# Side-chain chemistry at a peptidase M48 interface

A binder for this site must cover aromatic and aliphatic side chains on several helices while accommodating the polar and charged groups among them. The target is a peptidase M48 domain-containing protein from Saccharomycetales, possibly a single domain of it, and its partner is an 83-residue minibinder.

Target sequence: MLLKPFMSPIGHSIRQTAIKRTTVKAPNCIHRSFHKSTCFNYAYRRFNNAPATQYNLINLLYSRNTIYAGLGLAAFYVYNLDEAPFTGRLRCIWIPYWLEKKIGDYSYRQILYQYQQNIVPVNDPVYSRISNIMNQLLASAIAGSKDQKQIEHLKSLKWAIHVINDPKSPPNAFILPNGKIFIFSSILRICQNDDGLATVLSHELSHQLAHHSSEQLSKQPLYIGLSTLLYAMTGITTFNDLLINGLLRMPSSREMESEADHIGCELMARSCMNVKESVNFWGRMNQWEQQTQGPAREGAVQQFFSTHPNTQKRVHDIQSWLPDLEHIKESSGCYEYRMFSDASRNFFKH

Starting binder: SPRELDQDSFVDFLEENGLLDDLTEEQMQAYERLQEFMQQIFKIVKDILSEDDEFSEEQLEQISILNKFFQGIMLIMFLIIRQ

Computed backbone of the complex, before any changes:
């Protein structure tokens, strides 16, 4: 019914198919044969199209069908405007949560197939370490949310952690829209402590909370349309390959990254974590990126910053937020027993 | 199959309005590449959706709206190619 275009192998093909009709071992110019539309007529017409091309573009832009299509697309855009949690930023998201989860399931299968031989055994203590941090961050996200639909969505996800030990993979971590968490063991060395690990986990969770993958995918019809048109017009397969491979690896915008940093630091503060360690963690990530250039970026292995654009402002911005984050920690009850905690630390200093 | 009828409906619409007539060889190749690429997209979407054949009425409505959106984009791309 309504799944026809999504499920069709494309009628015709071409027929494509094939084939069949095909044609077309002999080629075909295709199934209408194209016959009176053969190359001779088309070639002569092309030579005459230069001035008509200008008028055709103008006429296309003002044709009634183009105006109706444009109005429909604008209405679709406005209908799907969504307000980002925590920040209130408006963006267009036409992907409902159930579809976002299914897209996550698709990505999960691809990544799991790629790394299944490198997964750290589930009895490793690292799994309880990561799950303890994530449980605190998720609890804070749910407690701070007034959006019941978001809360129900987060609770509906099948959360799981996969630690990948692959010596050839650069430091990376990500959370898929279906709740599956992938952490490369190489990033754990950069984290150095639980607050560093919480920095990367809260950043990734914030992308999920703000639905940045769906926001970026919702922008893809424009990029998909342009790249498809360029492939169709030129036959240069690089446009087709780049677009198809890019559907699963869309980089965040700098605005999305700043939003994820801000939301992530707020989650850490609400969870009574050391948000100042975020500055140190990002400093170590920046140092690693600068020291590791060239061959380490070859192949199918992705670096963290290839999908999360780094900015020199990130550390400065987090530092500028620290006073507000301290107020959040105080209002979360983190220091209610600060005098006793400080006395205990001073007594047992090492 | 019902899925092929929808694709045939788009192709039939183009033929009935003469939009496939008078295409240059380059324009016909561009149209064929457009169809190839859309088939690749449909394969991915099919893989995303196909593990669950039961959808709620709300989900089917949302799929219908998305299908119309993508068909509108296909028509716009074809009209540009026809230039």
């Amino acid at each position: 019914m309504l799944l026809k275009p999504f499920m069709s192998p494309i009628g015709h093909s071409i027929r494509q198919t094939a084939i069949k009709r095909t044609t077309v071992k002999a080629p075909n110019c295709i199934h209408r044969s194209f016959h009176k539309s053969t190359c001779f007529n088309y070639a002569y017409r092309r030579f005459n199209n230069a001035p008509a091309t200008q008028y055709n573009l103008i006429n296309l832009l003002y044709s009634r069908n183009t105006i109706y299509a444009g109005l429909g697309l604008a209405a679709f855009y406005v209908y799907n405007l969504d307000e980002a949690p925590f920040t209130g930023r408006l963006r267009c998201i036409w992907i409902p949560y159930w579809l976002e989860k299914k897209i996550g399931d698709y990505s999960y299968r691809q990544i799991l197939y790629q790394y299944q031989q490198n997964i750290v055994p589930v009895n490793d203590p690292v799994y309880s370490r990561i799950s303890n941090i994530m449980n605190q961050l998720l609890a804070s996200a749910i407690a701070g949310s007034k959006d019941q639909k978001q809360i129900e969505h987060l609770k509906s996800l099948k959360w799981a952690i996969h630690v990948i030990n692959d010596p050839k993979s650069p430091p990376n971590a990500f959370i898929l829209p279906n709740g599956k968490i992938f952490i490369f063991s190489s990033i754990l060395r950069i984290c150095q402590n639980d607050d560093g690990l919480a920095t990367v986990l809260s950043h990734e969770l914030s992308h999920q909370l703000a639905h940045h993958s769906s926001e970026q995918l919702s922008k893809q019809p424009l990029y998909i349309g342009l790249s498809t048109l360029l492939y169709a017009m030129t036959g240069i397969t690089t446009f087709n390959d780049l677009l198809i491979n890019g559907l699963l690896r869309m980089p965040s915008s700098r605005e999305m990254e700043s939003e994820a940093d801000h939301i992530g630091c707020e989650l850490m503060a609400r969870s009574c974590m050391n948000v100042k360690e975020s500055v140190n963690f990002w400093g170590r990530m920046n140092q690693w990126e600068q020291q590791t250039q060239g061959p380490a970026r070859e192949g199918a292995v992705q670096q963290f910053f290839s999908t999360h654009p780094n900015t020199q402002k990130r550390v400065h911005d987090i530092q500028s937020w620290l006073p507000d984050l301290e107020h959040i920690k105080e209002s979360s009850g983190c220091y209610e027993y600060r005098m006793f905690s400080d006395a205990s630390r001073n007594f047992f200093k090492h | 199959s019902p899925r092929e009828l929808d694709q045939d409906s788009f192709v039939d619409f183009l033929e009935e309005n003469g939009l496939l007539d008078d295409l240059t060889e380059e324009q016909m190749q561009a149209y064929e590449r457009l169809q190839e690429f859309m088939q690749q997209i449909f394969k991915i979407v099919k893989d995303i959706l196909s593990e669950d054949d039961e959808f709620s009425e709300e989900q089917l409505e949302q799929i219908s709206i998305l299908n119309k959106f993508f068909q509108g984009i296909m028509l716009i791309m074809f009209l540009i190619i026809r230039q």

Structures and outcomes alike come from computation, not from laboratory measurement. Each trial edits the parent sequence, the best design so far, and is judged against it. Binder residues are spelled out (leucine 66), while target residues take three-letter names (Trp94).

## The Trp98 patch and the interface margins

Trial 1 changes leucine 20 to tyrosine, lysine 46 to leucine and glutamine 59 to glutamate. Only the glutamine has a steady partner, Trp98. The variant is predicted to bind more weakly. It adopts a different pose in which none of the new residues holds a contact, so losing the Trp98 packing may contribute.

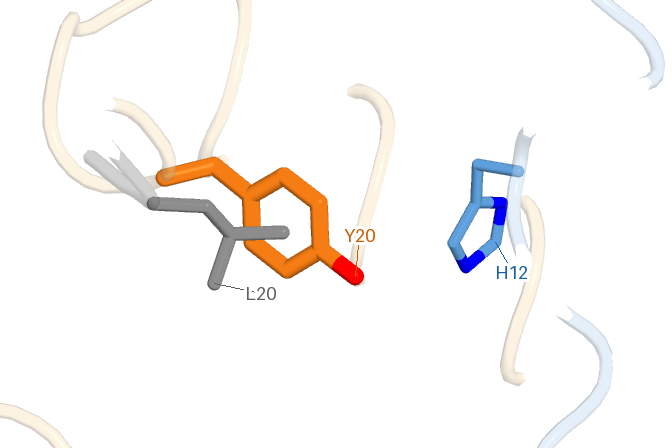
Leucine 20 to tyrosine near His12, with the old binder overlaid on the new pose (old side chain gray, new orange, target blue). Only one of the repeated predictions is pictured each time, with dashes for its possible hydrogen bonds; the text goes by what most predictions agree on, which may be fewer bonds.

Trial 2 takes glutamate 26 to aspartate, at a position without a regular partner, and leucine 79 to methionine, against Leu60. Predicted binding is essentially unchanged. Methionine only grazes Leu60, suggesting that close packing there matters little.

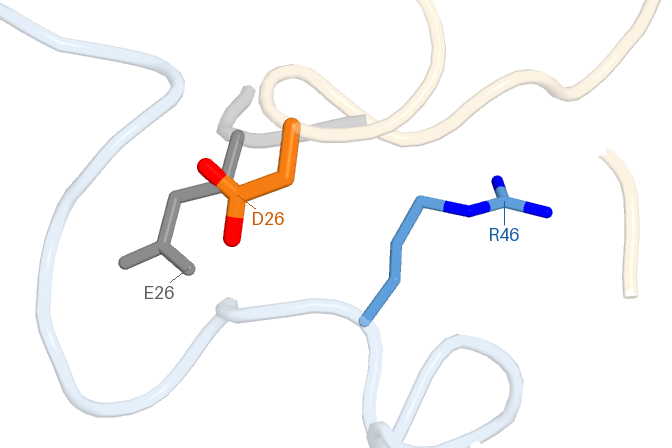
Glutamate 26 to aspartate, shown with Arg46.

Trial 3 combines isoleucine 44 to valine, leucine 49 to serine and leucine 66 to proline. The original residues rest on Tyr106, on Trp98, and on Phe76 and Trp94, respectively. This design is predicted to bind far more weakly and cannot be placed reliably. Proline, lacking a backbone amide hydrogen, probably disrupts the binder's third helix, although the other edits also remove hydrophobic surface.

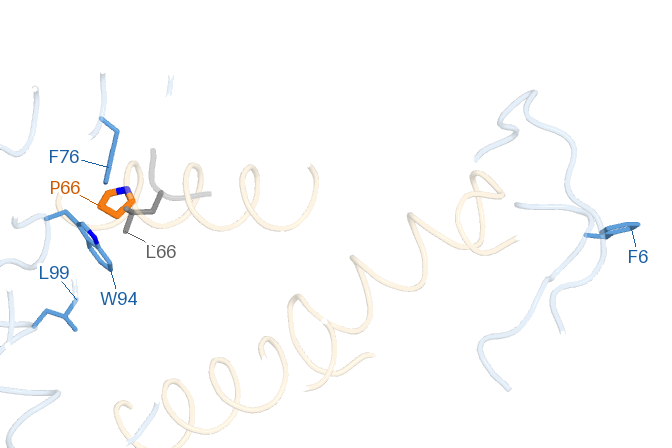
Leucine 66 to proline, with Phe76, Trp94 and Leu99.

In trial 4, the edits are alanine 30 to leucine, against Ala232, and isoleucine 63 to valine, against Trp98. Computed affinity stays about level. Leucine adds Tyr231 and valine keeps Trp98, but phenylalanine 69 leaves Pro221, so small gains and losses may cancel.

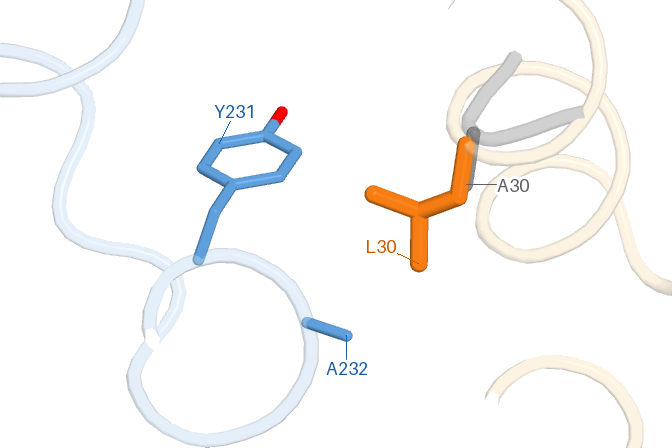
Alanine 30 to leucine beside Tyr231 and Ala232, with the old binder overlaid on the new pose.

Trial 5 changes glutamine 35 to threonine and lysine 46 to tyrosine. The glutamine brushes Ile14, and the lysine has no lasting partner. The prediction scarcely moves. Threonine meets Ile10 and Ile14, tyrosine reaches Leu3, and aspartate 52 pairs with Lys102, but packing lost at Phe76 and Thr228 may offset these additions.

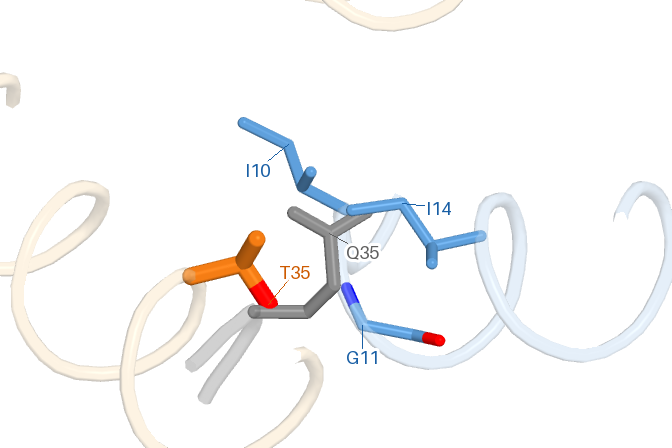
Glutamine 35 to threonine, with Ile10, Gly11 and Ile14.

Trial 6 pairs glutamine 59 to glutamate, on Trp98, with phenylalanine 69 to isoleucine, where the ring lies among Leu73, Phe76, Trp94 and Pro221. The resulting binder is predicted to bind more weakly. Glutamate retains Trp98, whereas isoleucine keeps only Phe76. A smaller, branched side chain probably underfills this pocket, though the new charge may share the blame.

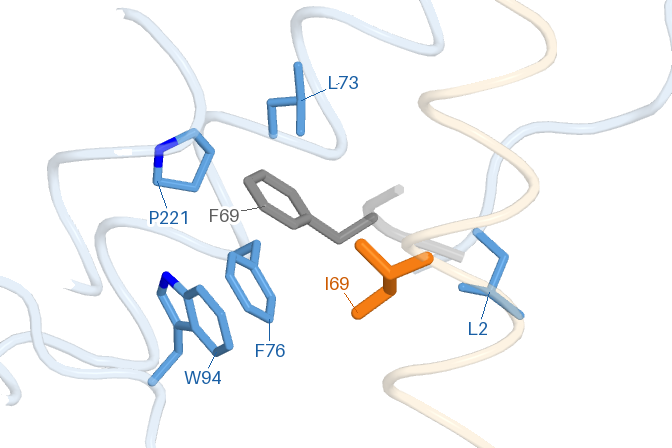
Phenylalanine 69 to isoleucine, with Leu73, Phe76, Trp94 and Pro221.

Trial 7 changes arginine 3 to methionine and leucine 49 to tyrosine, at positions touching Met7 and Trp98, respectively. Modelled binding is comparable, and the starting design remains the parent sequence. Methionine finds no steady partner, while tyrosine covers Trp98 and Leu99, so position 49 appears to tolerate a ring.

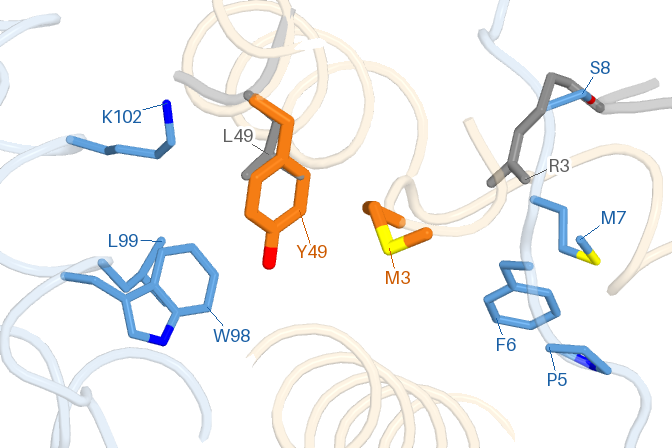
Leucine 49 to tyrosine and arginine 3 to methionine, with Met7, Trp98 and Leu99.

## The Thr228 helix and the binder's loop contacts

Trial 8 changes phenylalanine 37 to histidine and glutamine 71 to phenylalanine. The original ring touches Ile224, Thr228, Asn240 and Leu243, while the glutamine has no persistent contact. Predicted to bind more tightly, this variant becomes the parent sequence. Histidine hydrogen-bonds to Thr228 and Asn240 and lies against Tyr231, and isoleucine 41 picks up Ile224. Imidazole plausibly suits this partly polar patch by offering hydrogen bonds along with a flat face. Position 71 still lacks a partner, but an indirect contribution remains possible.

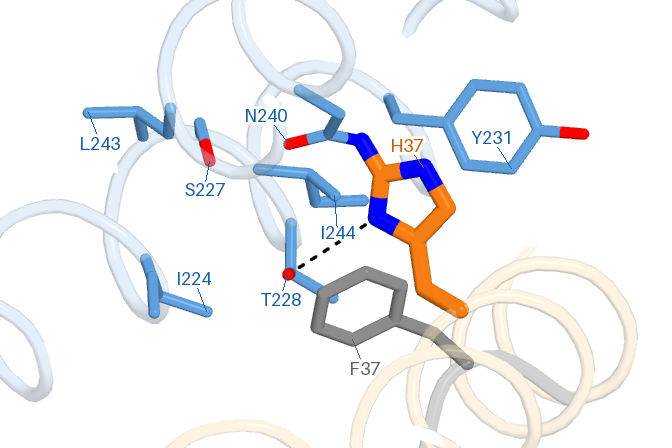
Phenylalanine 37 to histidine, with Ile224, Thr228, Tyr231 and Asn240.

Trial 9 takes glutamate 51 to tyrosine and isoleucine 81 to valine. The glutamate forms a salt bridge with Arg109 but also lies near Asp105; the isoleucine rests on Leu229. Little difference in binding is predicted. Tyrosine holds no contact, and valine only skims Leu229, Ala232 and Met233. Relief of repulsion from Asp105 may compensate for the lost salt bridge.

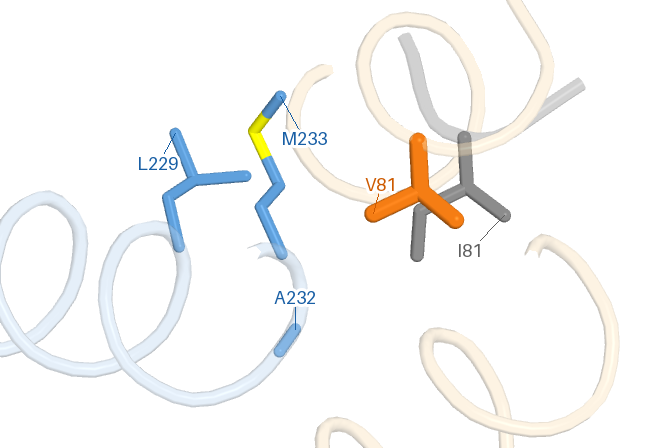
Isoleucine 81 to valine, with Leu229, Ala232 and Met233.

In trial 10, glutamate 15 to isoleucine alters an unengaged position, and phenylalanine 55 to valine alters a loop residue lying on Trp98 and Lys102. The design is predicted to bind much more weakly. Isoleucine reaches Arg21, but valine loses both partners, and the binder's second helix gives up contacts at Tyr106, Tyr231 and Gly235. The loop's ring may therefore help seat the neighbouring helix.

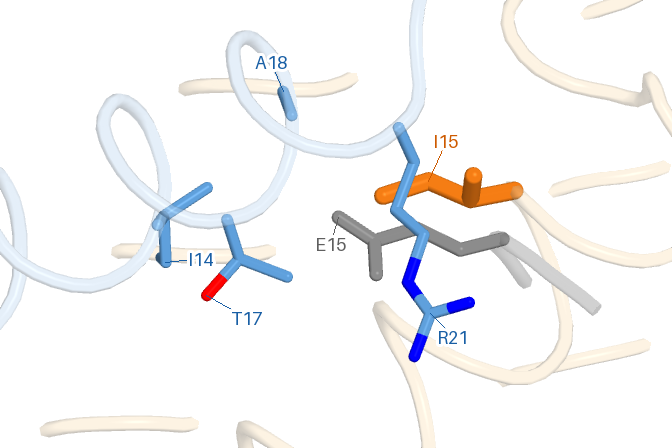
Glutamate 15 to isoleucine, with Ile14, Ala18 and Arg21.

Trial 11 changes alanine 30 to lysine, against Ala232, and methionine 77 to aspartate, against Gly225 and Thr228. The variant is predicted to bind more tightly, and both edits are carried forward. Lysine spans Ala232 and Met233, presumably through its methylene groups, while aspartate meets Gly225 and Leu229. The pose adjusts, trading several contacts elsewhere. These contacts do not readily explain a gain with a carboxylate on so nonpolar a surface, and neither edit is tested alone.

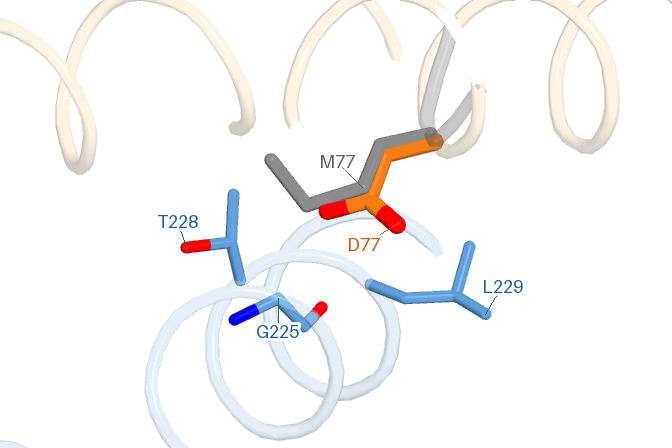
Methionine 77 to aspartate beside Gly225, Thr228 and Leu229, with the old binder overlaid on the new pose.

Trial 12 combines glycine 18 to isoleucine, leucine 34 to phenylalanine and isoleucine 81 to tyrosine. The loop glycine has no steady partner, the leucine lightly touches Thr228 and Ala232, and the isoleucine sits on Ala232. A large loss of affinity is predicted. Phenylalanine meets Thr228 and tyrosine keeps Ala232, but in a different pose. The rings may be too bulky here, or the loop may need glycine's flexibility.

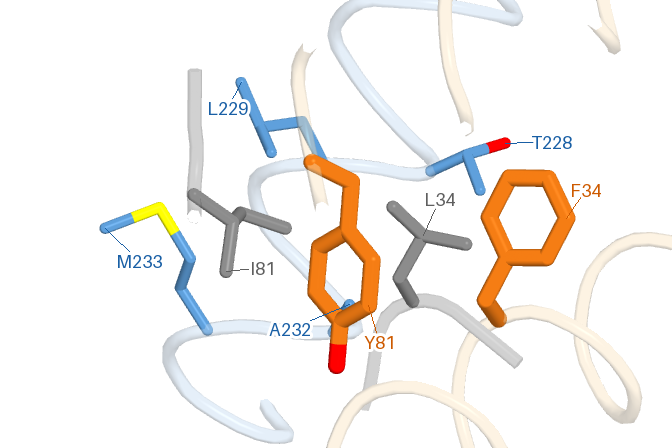
Isoleucine 81 to tyrosine and leucine 34 to phenylalanine, with Thr228, Leu229, Ala232 and Met233.

## The binder's third helix and its aromatic partners

Trial 13 changes glutamine 59 to glutamate and arginine 82 to lysine, whose original partners are Trp98 and Phe6, respectively. This binder is predicted to bind more weakly. Glutamate stays on Trp98, lysine loses Phe6, and histidine 37 no longer packs against Asn240. Glutamate 59 is common to the setbacks in trials 1, 6 and 13, which suggests, without proving, that negative charge is unwelcome beside the electron-rich indole.

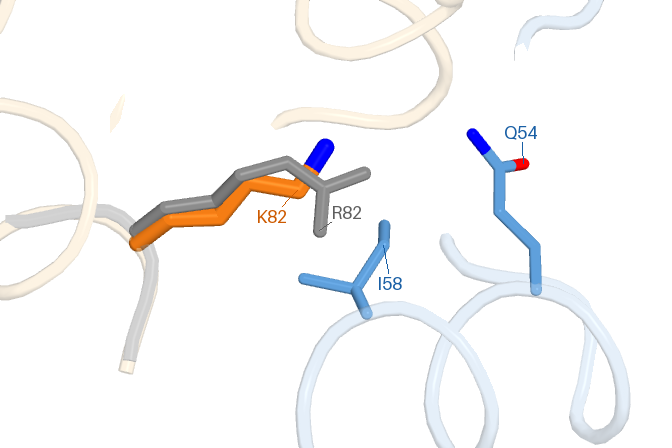
Arginine 82 to lysine with Gln54 and Ile58, the old binder overlaid on the new pose.

Trial 14 takes glycine 18 to glutamate, at a loop position without target partners, and glutamine 59 to phenylalanine, on Trp98. Predicted binding is far weaker. No trustworthy pose emerges, so contacts cannot supply a reason. Both designs that replace glycine 18 fare very poorly, making the loop as plausible a cause as the new ring.

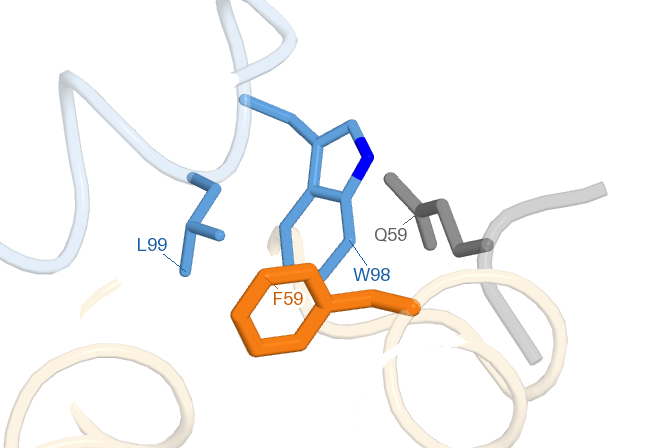
Glutamine 59 to phenylalanine beside Trp98 and Leu99, with the variant overlaid on the earlier pose.

Trial 15 changes aspartate 8 to serine, asparagine 67 to glutamine and phenylalanine 69 to tyrosine. Only the phenylalanine consistently touches the target, at Leu73 and Pro221. The design is predicted to bind more tightly, and all three edits enter the parent sequence. Tyrosine keeps both partners and adds Phe76, while isoleucine 73 gains Leu222, although arginine 33 and histidine 37 shed some contacts. Fuller aromatic packing is a likely reason, but serine and glutamine, still without partners, could act indirectly.

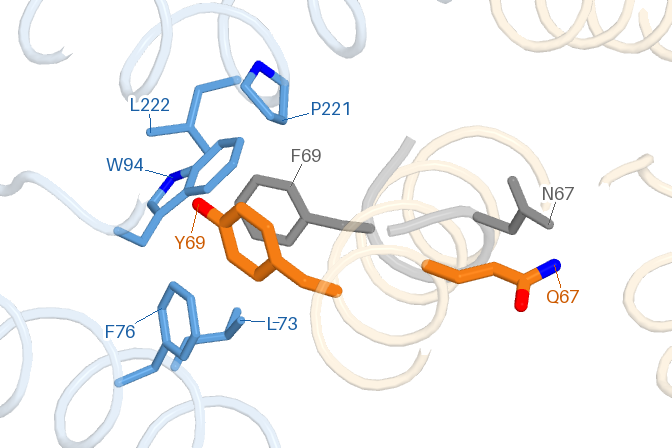
Phenylalanine 69 to tyrosine and asparagine 67 to glutamine, with Leu73, Phe76, Pro221 and Leu222.

Trial 16 combines glutamate 15 to leucine, arginine 33 to glycine and leucine 66 to methionine. The glutamate is unengaged and leucine 66 touches Trp94. The arginine lies across Tyr231, Ala232 and Gly235, hydrogen-bonding to the Ala232 backbone. The variant is predicted to bind more weakly and is set aside. Methionine adds Pro96 and Leu99 and position 15 stays free, but glycine scarcely reaches Tyr231, and other contacts along that target helix lapse. Removing arginine's interactions, and perhaps loosening its helix, probably outweighs the added packing.

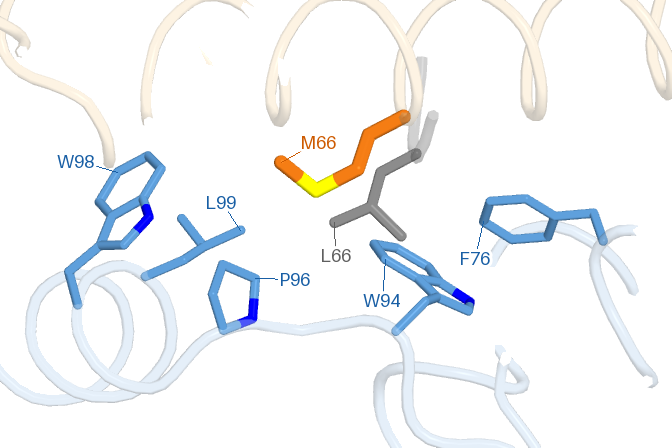
Leucine 66 to methionine, with Trp94, Pro96 and Leu99.

## The interface as a whole

The best design comes from trial 15 and also carries the edits of trials 8 and 11. It is predicted to bind far more tightly than the start, with a confidently modelled interface.

Final binder: SPRELDQSSFVDFLEENGLLDDLTEEQMQKYERLQEHMQQIFKIVKDILSEDDEFSEEQLEQISILQKYFFGIMLIDFLIIRQ

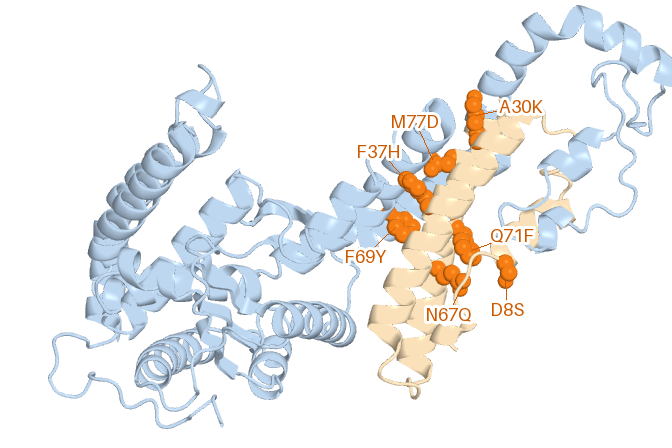
The final complex, with the target pale blue, the binder pale orange and side chains that differ from the start as orange spheres.

Along the Thr228 helix, the predictions favor a hydrogen-bonding ring, histidine, at binder position 37, the long side chains of lysine 30 and arginine 33 over Ala232, and aspartate 77 in company with that lysine. On the target's aromatic patches, they favor tyrosine 69 among Leu73, Phe76 and Pro221, a helix-compatible hydrophobic residue at position 66 on Trp94, and phenylalanine 55 with neutral glutamine 59 on Trp98. Binder positions 49, 63 and 79 appear to tolerate some variation in their nonpolar packing.

The predictions disfavor designs with proline or glycine in the contacting helices, smaller side chains at positions 55 or 69, glutamate at 59, paired rings at 34 and 81, or a replacement for glycine 18. Because every edit comes with others, each preference is an inference. Added contacts alone often leave predicted binding unchanged, and they appear useful only when the rest of the interface stays well seated.